# Fitting a minibinder to a bacterial anti-sigma factor

Let's begin with the surface the binder covered. The target was a bacterial anti-sigma factor, and the site centered on an alanine-rich helix near its C-terminus, with strands and loops alongside. Alanine has only a methyl group for a side chain, so this helix offered a low, largely nonpolar face. The binder, 91 residues long, laid strands and loops across it.

Here is the target: MIATADAPTAHPIDALAQAWVPLRPGLSFRPLHFAEDGYDLQLRVEPGTVIPRHRHSGEVHAYTLSGSREIIETGEIIGPGVFVHEPAGNVDSWRTVGDEPCVIHISLTGDIDYLDERGQVIGTTNSASARAAYLAWCAAQGVAPHPALA

And here is the starting binder: MEGYVALVPLKEKKPKVKVIKGNFEKGEFKPSEELTEELKEKLKKVLKEALKNFKFEKENIVPMHIIELDGFIAVLNYSKKLLEKLLKEVE

Co-folded model of the target and the binder:
Amino acid sequence: MIATADAPTAHPIDALAQAWVPLRPGLSFRPLHFAEDGYDLQLRVEPGTVIPRHRHSGEVHAYTLSGSREIIETGEIIGPGVFVHEPAGNVDSWRTVGDEPCVIHISLTGDIDYLDERGQVIGTTNSASARAAYLAWCAAQGVAPHPALA
Amino acid sequence: MEGYVALVPLKEKKPKVKVIKGNFEKGEFKPSEELTEELKEKLKKVLKEALKNFKFEKENIVPMHIIELDGFIAVLNYSKKLLEKLLKEVE
Repeated sequence: MIATADAPTAHPIDALAQAWVPLRPGLSFRPLHFAEDGYDLQLRVEPGTVIPRHRHSGEVHAYTLSGSREIIETGEIIGPGVFVHEPAGNVDSWRTVGDEPCVIHISLTGDIDYLDERGQVIGTTNSASARAAYLAWCAAQGVAPHPALA
Repeated sequence: MEGYVALVPLKEKKPKVKVIKGNFEKGEFKPSEELTEELKEKLKKVLKEALKNFKFEKENIVPMHIIELDGFIAVLNYSKKLLEKLLKEVE
């Protein structure tokens, strides 16, 4: 990428200062970066909440900051300090286990397609939709979005 | 319980977001700006698409729904009942 008027600079964001944007009961995120080719966020999933079956068209790099989750298809438990690489095309479902929220730092590319029992896409999220959700929530709350994320 | 429908212009830096708020208990909503005929047409499309394609498991619980249409993304955090009421208002 070539800088035009100003040289590109780093845009640090204090994740602890970002508000949790609710997406649905038991699921919220706080954004750190939005770009056309990917996005970065932290996800908070309350105890017992299920993330239903979904497919990533791009790559996922996930690092668990606190709490634990179970990959439903395998029974594997992923706890604090565990890094997961999900290659493009990965399909799974998972749930938060234990008494604490599962908080995960996630870098993503592409789309997340949520699937019904027949494998048909019933909802899609991506960088643009995550940014729209953040901006919509900020507007609804009457607060300005972080300048680097507008 | 409060909710909103927001229209977020695509591909704009620092976009102006149009928000329509409502209170589920009262069945009311408050538009963030005057509802022009153009805005009503956009809301009509969004609400019909949402009511057609999104699953609502409980009448008064609305997961966030996101629809991309006509150069904007619509973010819907309303119950099905309130989306139906809003559709009647803009039709």

Every structure and outcome that follows was computed, and no affinity was measured. Each candidate was built from the best binder so far, which I'll call the parent sequence, and compared with it. All changes were made in the binder.

## 1. Val8 to Met and Ile73 to Met

We start with two strand positions, Val8 to Met and Ile73 to Met, and predicted affinity decreased. Met8 kept valine's partners on the target helix, Ala132, Leu135 and Ala136. Met73 retained target Ala132 but let go of Ala128, and binder Val17 lost target Leu135. Long, flexible side chains may have fitted this low surface less neatly than branched ones, though the two changes were never separated.

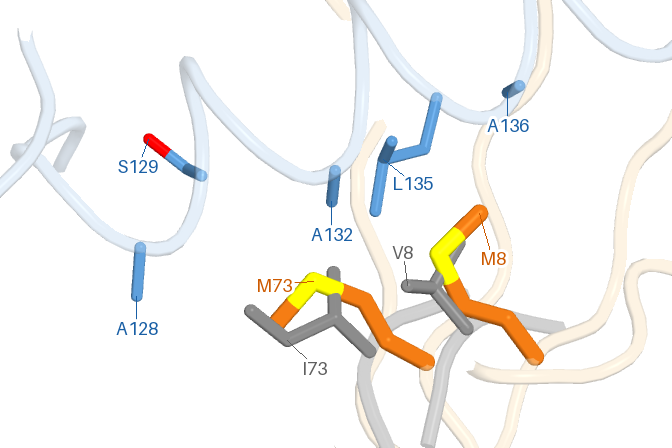
Val8 to Met and Ile73 to Met near target Ala128, Ala132, Leu135 and Ala136, with old side chains gray, new ones orange and target residues blue. Only one of the repeated predictions is pictured each time, with dashes for its possible hydrogen bonds; only those that persist from model to model count as bonds in the text.

## 2. Tyr4 to Phe and Glu12 to Gln

Tyr4 to Phe, together with Glu12 to Gln, gave a predicted loss. On the first strand, tyrosine had rested on target Ala136 and Ala140, whereas phenylalanine met Trp137 and Ala140. In the following loop, Glu12 had made a backbone hydrogen bond with target Arg131, which glutamine only grazed. Binder Met64 also stopped packing against target Leu23. Removing the hydroxyl or the negative charge could have been responsible.

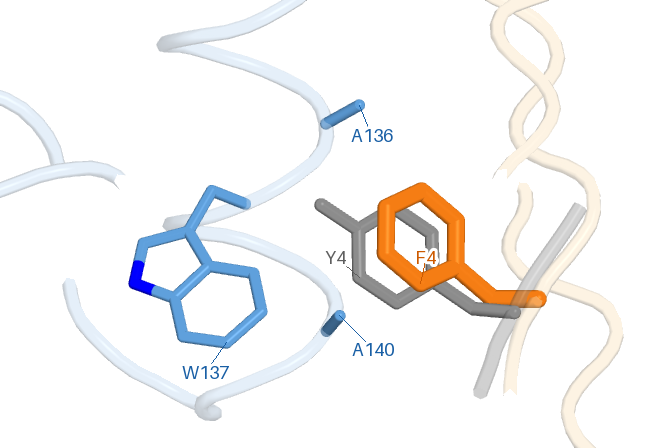
Tyr4 to Phe beside target Ala136, Trp137 and Ala140.

## 3. Lys14 to Ile and Lys21 to Ile

With Lys14 to Ile and Lys21 to Ile, both in loops, predicted affinity decreased sharply. The complex could no longer be modelled reliably. Lys14 had only brushed target Arg131 and Ala150, but Lys21 had packed against target Ala140 and hydrogen-bonded to its backbone. Isoleucine's side chain cannot donate that bond, which made position 21 the likelier suspect.

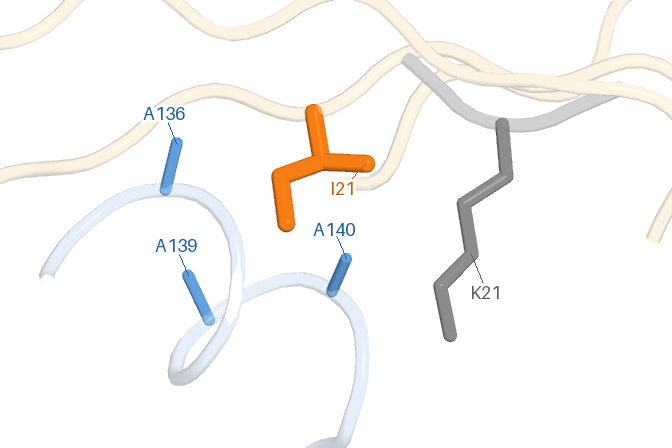
Lys21 to Ile near target Ala136, Ala139 and Ala140, with the variant laid onto the parent's pose.

## 4. Ile61 to Val and Leu82 to Gln

Next came Ile61 to Val and Leu82 to Gln, for a predicted gain. Loop residue 61 skimmed target Pro25 both before and after, and residue 82, in the binder's second helix, had no lasting contact with the target in either form. The contacts did not explain the result. Both changes entered the parent sequence.

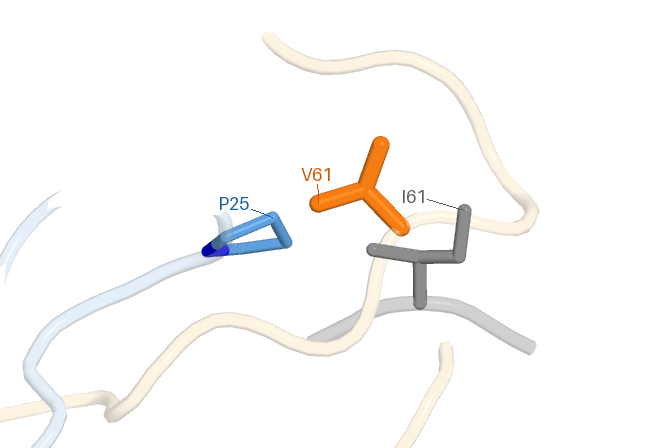
Ile61 to Val beside target Pro25.

## 5. Ile20 to Val

Ile20 to Val removed a single carbon from the second strand, and predicted affinity increased. Neither residue held a steady contact with the target, yet the binder shifted its pose. Binder Met1 now packed against target Pro22, Val8 regained target Leu135, and Val62 met target Ile122. Meanwhile, binder Met64 gave up its backbone hydrogen bond with target Leu23. The benefit was presumably indirect, coming through the way the binder sat. Val20 was carried forward.

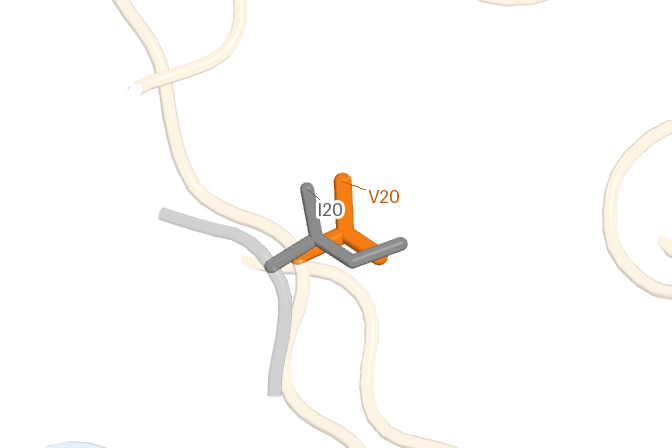
Ile20 to Val, with no target residue close enough to be drawn.

## 6. Pro15 to Val

Pro15 to Val produced a large predicted loss. This loop proline had leaned on target Leu135, while valine made only glancing contact with Leu135 and Arg131. Binder Val17 picked up Leu135, but Glu12 lost its backbone hydrogen bond with target Arg131. Proline's ring restricts the backbone, so it may have held the whole loop in a shape that suited the helix.

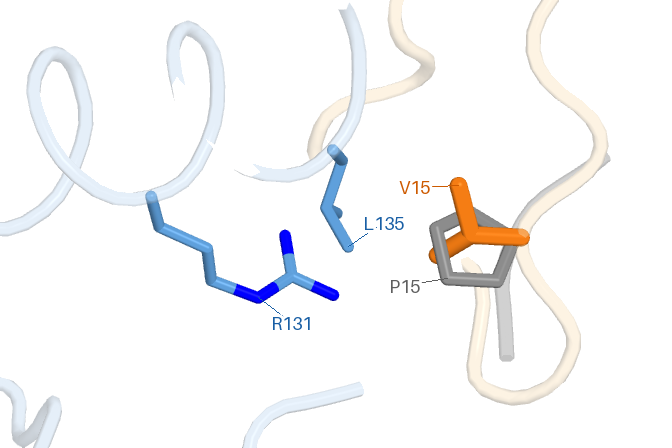
Pro15 to Val near target Arg131 and Leu135.

## 7. Lys18 to Glu and Lys81 to Glu

Now consider two charge reversals, Lys18 to Glu and Lys81 to Glu. Predicted affinity increased. These positions, in the second strand and second helix, stayed out of regular contact with the target before and after. Making the binder more negative might have altered long-range electrostatics or its own stability, but the contacts offered no explanation. The parent sequence took on both glutamates.

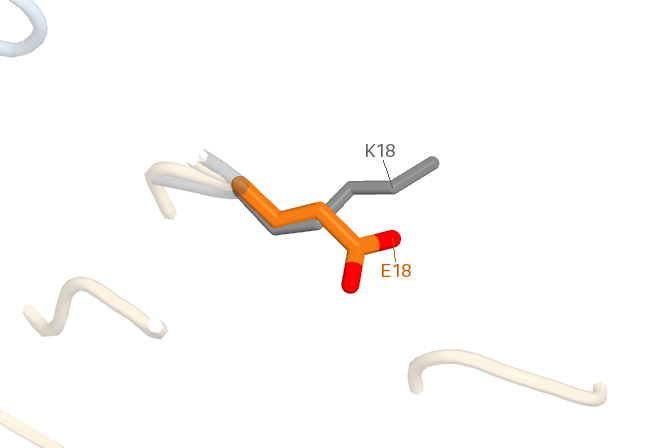
Lys18 to Glu, with no target residue near enough to appear.

## 8. Val17 to Met

For Val17 to Met, the outcome was a predicted loss. The loop valine had sat against target Ala139, and methionine went to Leu135 instead. Its neighbors were disturbed too: binder Val8 lost target Leu135, and binder Val19 lost target Ala139. The longer side chain seemed to intrude on a patch that the short valines had shared.

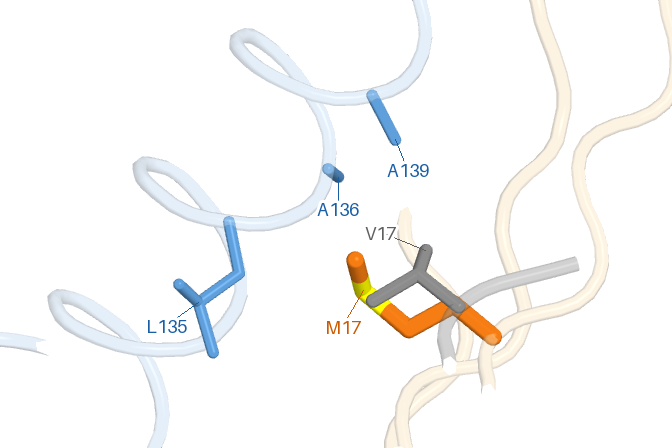
Val17 to Met beside target Leu135, Ala136 and Ala139.

## 9. Lys14 to Trp and Pro63 to His

Lys14 to Trp with Pro63 to His left predicted affinity about the same, although much moved around these two loop positions. Where lysine had hardly reached the target, tryptophan packed against Pro145, Pro147 and Ala150 and made a backbone-to-backbone hydrogen bond with Ala150. His63 traded proline's partners, target Leu23, Tyr114 and Thr125, for Arg24.

Binder Met64 recovered its backbone bond with target Leu23. Binder Val61 moved from target Pro52 and Ile122 to Pro25, and Val62 also left Ile122. Gains and losses may have cancelled, and neither change was kept.

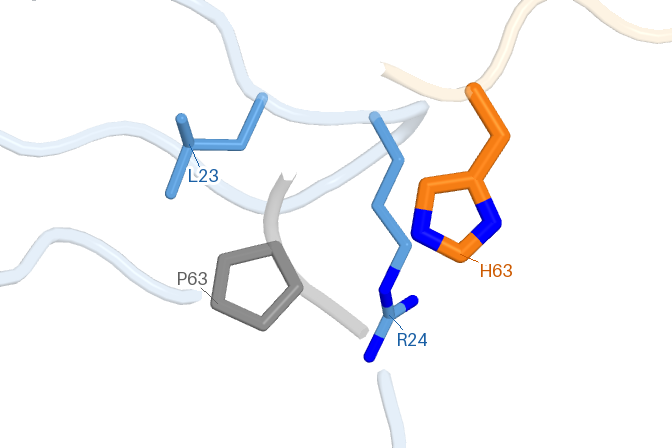
Pro63 to His near target Leu23 and Arg24, with the old binder laid onto the new pose.

## 10. Pro15 to Leu and Lys21 to Leu

This candidate combined Pro15 to Leu and Lys21 to Leu, and the predicted loss was large. No dependable pose emerged. Gone were the proline that rested on target Leu135 and the lysine amine that bonded to the backbone of target Ala140. Since replacing Pro15 alone had already been costly, this result could not be pinned on Lys21.

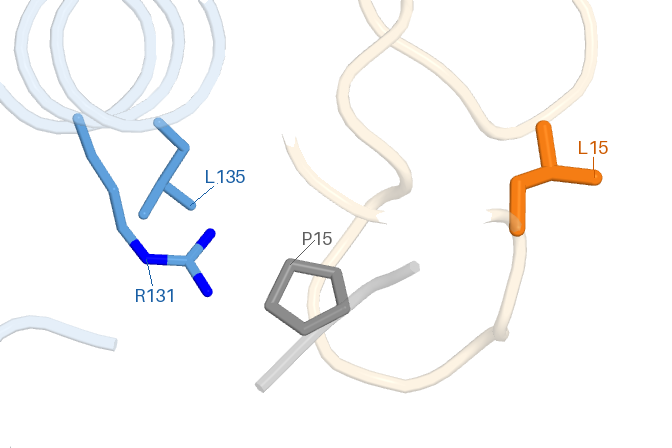
Pro15 to Leu near target Arg131 and Leu135, with the variant superimposed on the parent's pose.

## 11. Tyr4 to Lys

When we come to Tyr4 to Lys, predicted affinity decreased steeply. Tyrosine had covered target Ala136 and Ala140, and with lysine the binder could not be placed with confidence. This change stood alone, so position 4 clearly mattered to the prediction. A flexible, charged side chain was probably a poor substitute for a flat ring over those methyl groups.

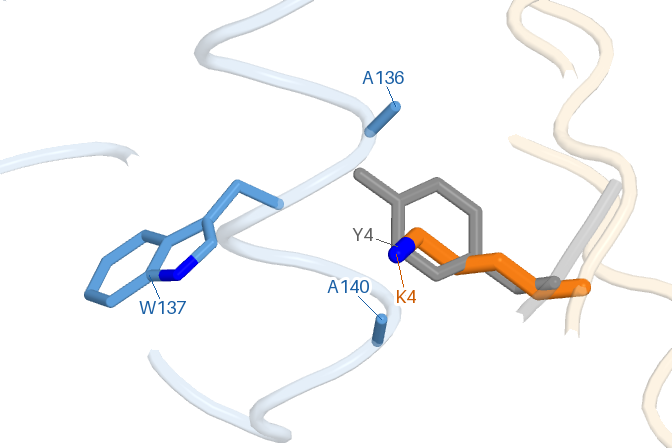
Tyr4 to Lys near target Ala136, Trp137 and Ala140.

## 12. Lys14 to Glu and Asn60 to Asp

Lys14 to Glu and Asn60 to Asp added negative charge to two loops, and predicted affinity held roughly steady. Glu14 settled against target Ala150, which lysine had merely brushed. Asn60 had made a backbone hydrogen bond with target Arg24, but aspartate only grazed Arg24 and Pro52. An opposite charge nearby thus did not guarantee a salt bridge. The parent sequence stayed as it was.

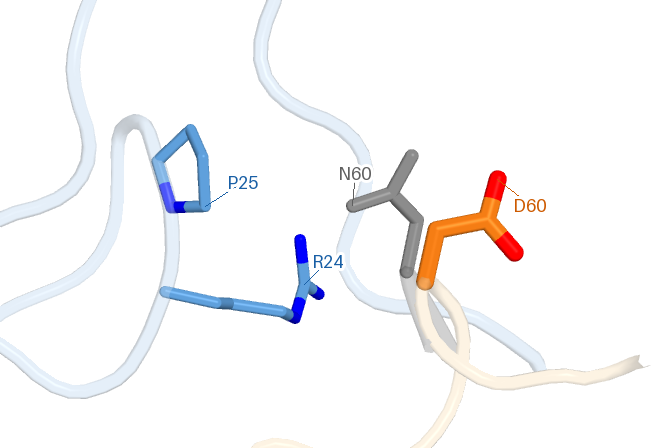
Asn60 to Asp beside target Arg24 and Pro25.

## 13. Tyr4 to His

Tyr4 to His brought a predicted loss. The smaller, more polar ring kept target Ala140 but no longer reached Ala136, and binder Met1 came away from target Pro22. Recall that phenylalanine had also lost Ala136. Having a ring was apparently not enough, and tyrosine's full size and shape may have been needed to span both alanines.

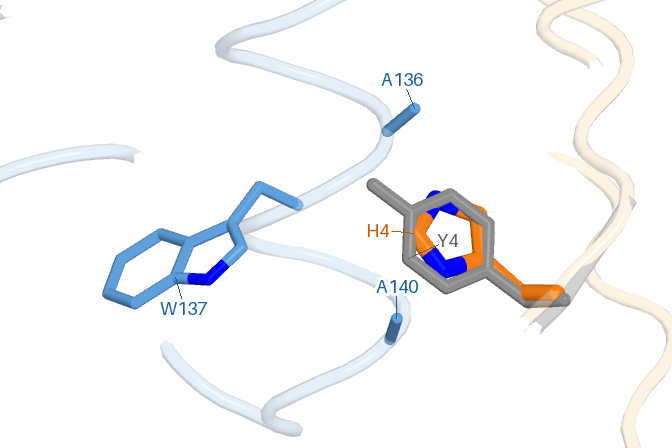
Tyr4 to His beside target Ala136, Trp137 and Ala140.

## 14. Val19 to Met

On the second strand, Val19 to Met led to a decrease in predicted affinity. Both residues packed against target Ala139 and Ala140. Elsewhere, binder Val17 gained target Leu135 and binder Met1 lost target Pro22. Those contacts did not fully explain the result, but methionine brought extra flexibility without reaching any new partner, and valine generally suits a strand well.

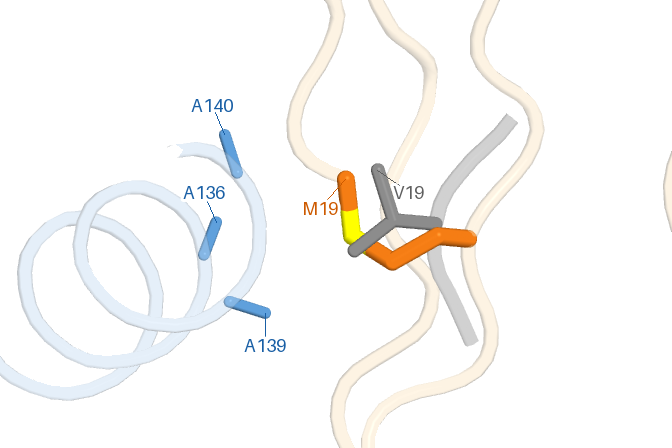
Val19 to Met near target Ala136, Ala139 and Ala140.

## 15. Val61 to Ala

Val61 to Ala made little difference to predicted affinity. By this stage the loop valine lay against target Pro52, Tyr114 and Ile122, all of which alanine scarcely reached. Binder Val62 also lost target Gly123, and Pro63 lost target Leu23. In exchange, binder Met1 met target Leu23, Lys55 met target Ile122, and Val62 formed a backbone hydrogen bond with target Arg24. This rearrangement may have compensated. The parent sequence kept valine.

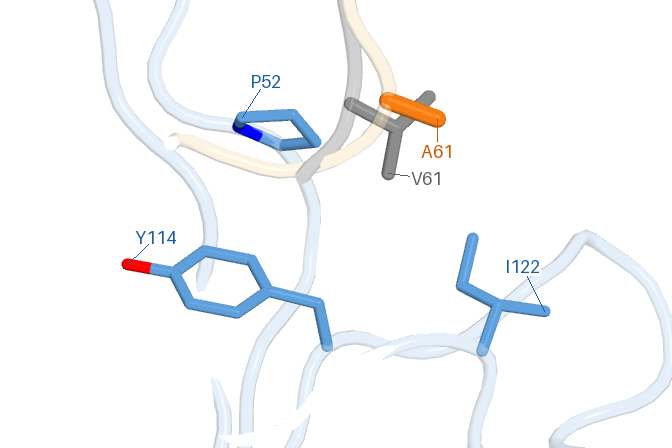
Val61 to Ala near target Pro52, Tyr114 and Ile122.

## 16. Val19 to Gly and Val75 to Met

Here two strand residues changed, Val19 to Gly and Val75 to Met, with a large predicted loss. The modelled complex had no trustworthy pose. Glycine removed the side chain that had covered target Ala139 and Ala140, and could have loosened the strand. Methionine added bulk where valine had fitted against target Ala132 and Ala136. Either could have done the damage.

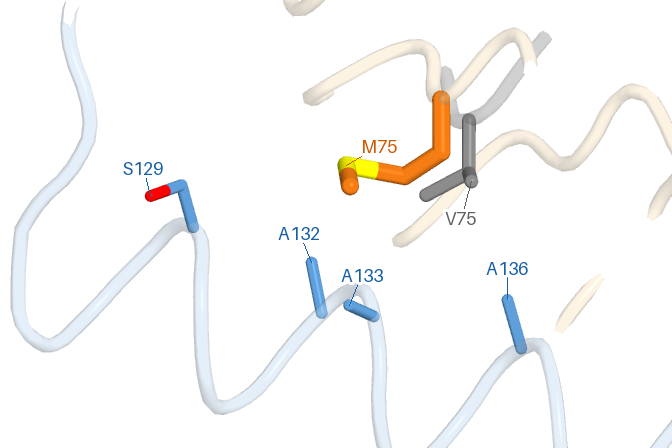
Val75 to Met near target Ser129, Ala132, Ala133 and Ala136.

## The resulting design

The best design came from candidate 7 and carried Lys18 to Glu, Ile20 to Val, Ile61 to Val, Lys81 to Glu and Leu82 to Gln. It showed a large predicted gain over the starting binder, with a confidently modelled interface.

Here is its sequence: MEGYVALVPLKEKKPKVEVVKGNFEKGEFKPSEELTEELKEKLKKVLKEALKNFKFEKENVVPMHIIELDGFIAVLNYSKEQLEKLLKEVE

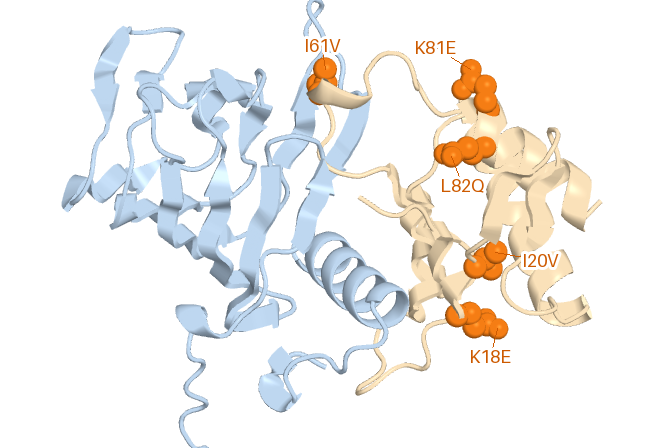
The whole final complex, with the target pale blue, the binder pale orange and side chains that differ from the start as orange spheres.

So what did this target want? Along its helix, the predictions favored compact nonpolar side chains: binder Ala6, Val8, Val17, Val19, Ile73 and Val75, spread from target Ala128 to Ala140. They favored tyrosine at binder position 4, across target Ala136 and Ala140, and proline at position 15, against target Leu135. Binder Glu12 and Lys21 supplied hydrogen bonds to target Arg131 and Ala140, and looked worth preserving, although neither was changed alone.

Beside the helix, the binder loop from Val61 to Met64 gave nonpolar cover to target Leu23, Tyr114, Ile122 and Thr125, while binder Lys58 formed a salt bridge with target Glu117. This region appeared more forgiving, accepting alanine at position 61.

The predictions argued against methionine in place of the helix-facing valines, against smaller or charged substitutes for Tyr4, and against replacing Pro15. They favored leaving the contacts on the helix intact and exploring positions at or beyond the edge of the interface, where every predicted gain originated.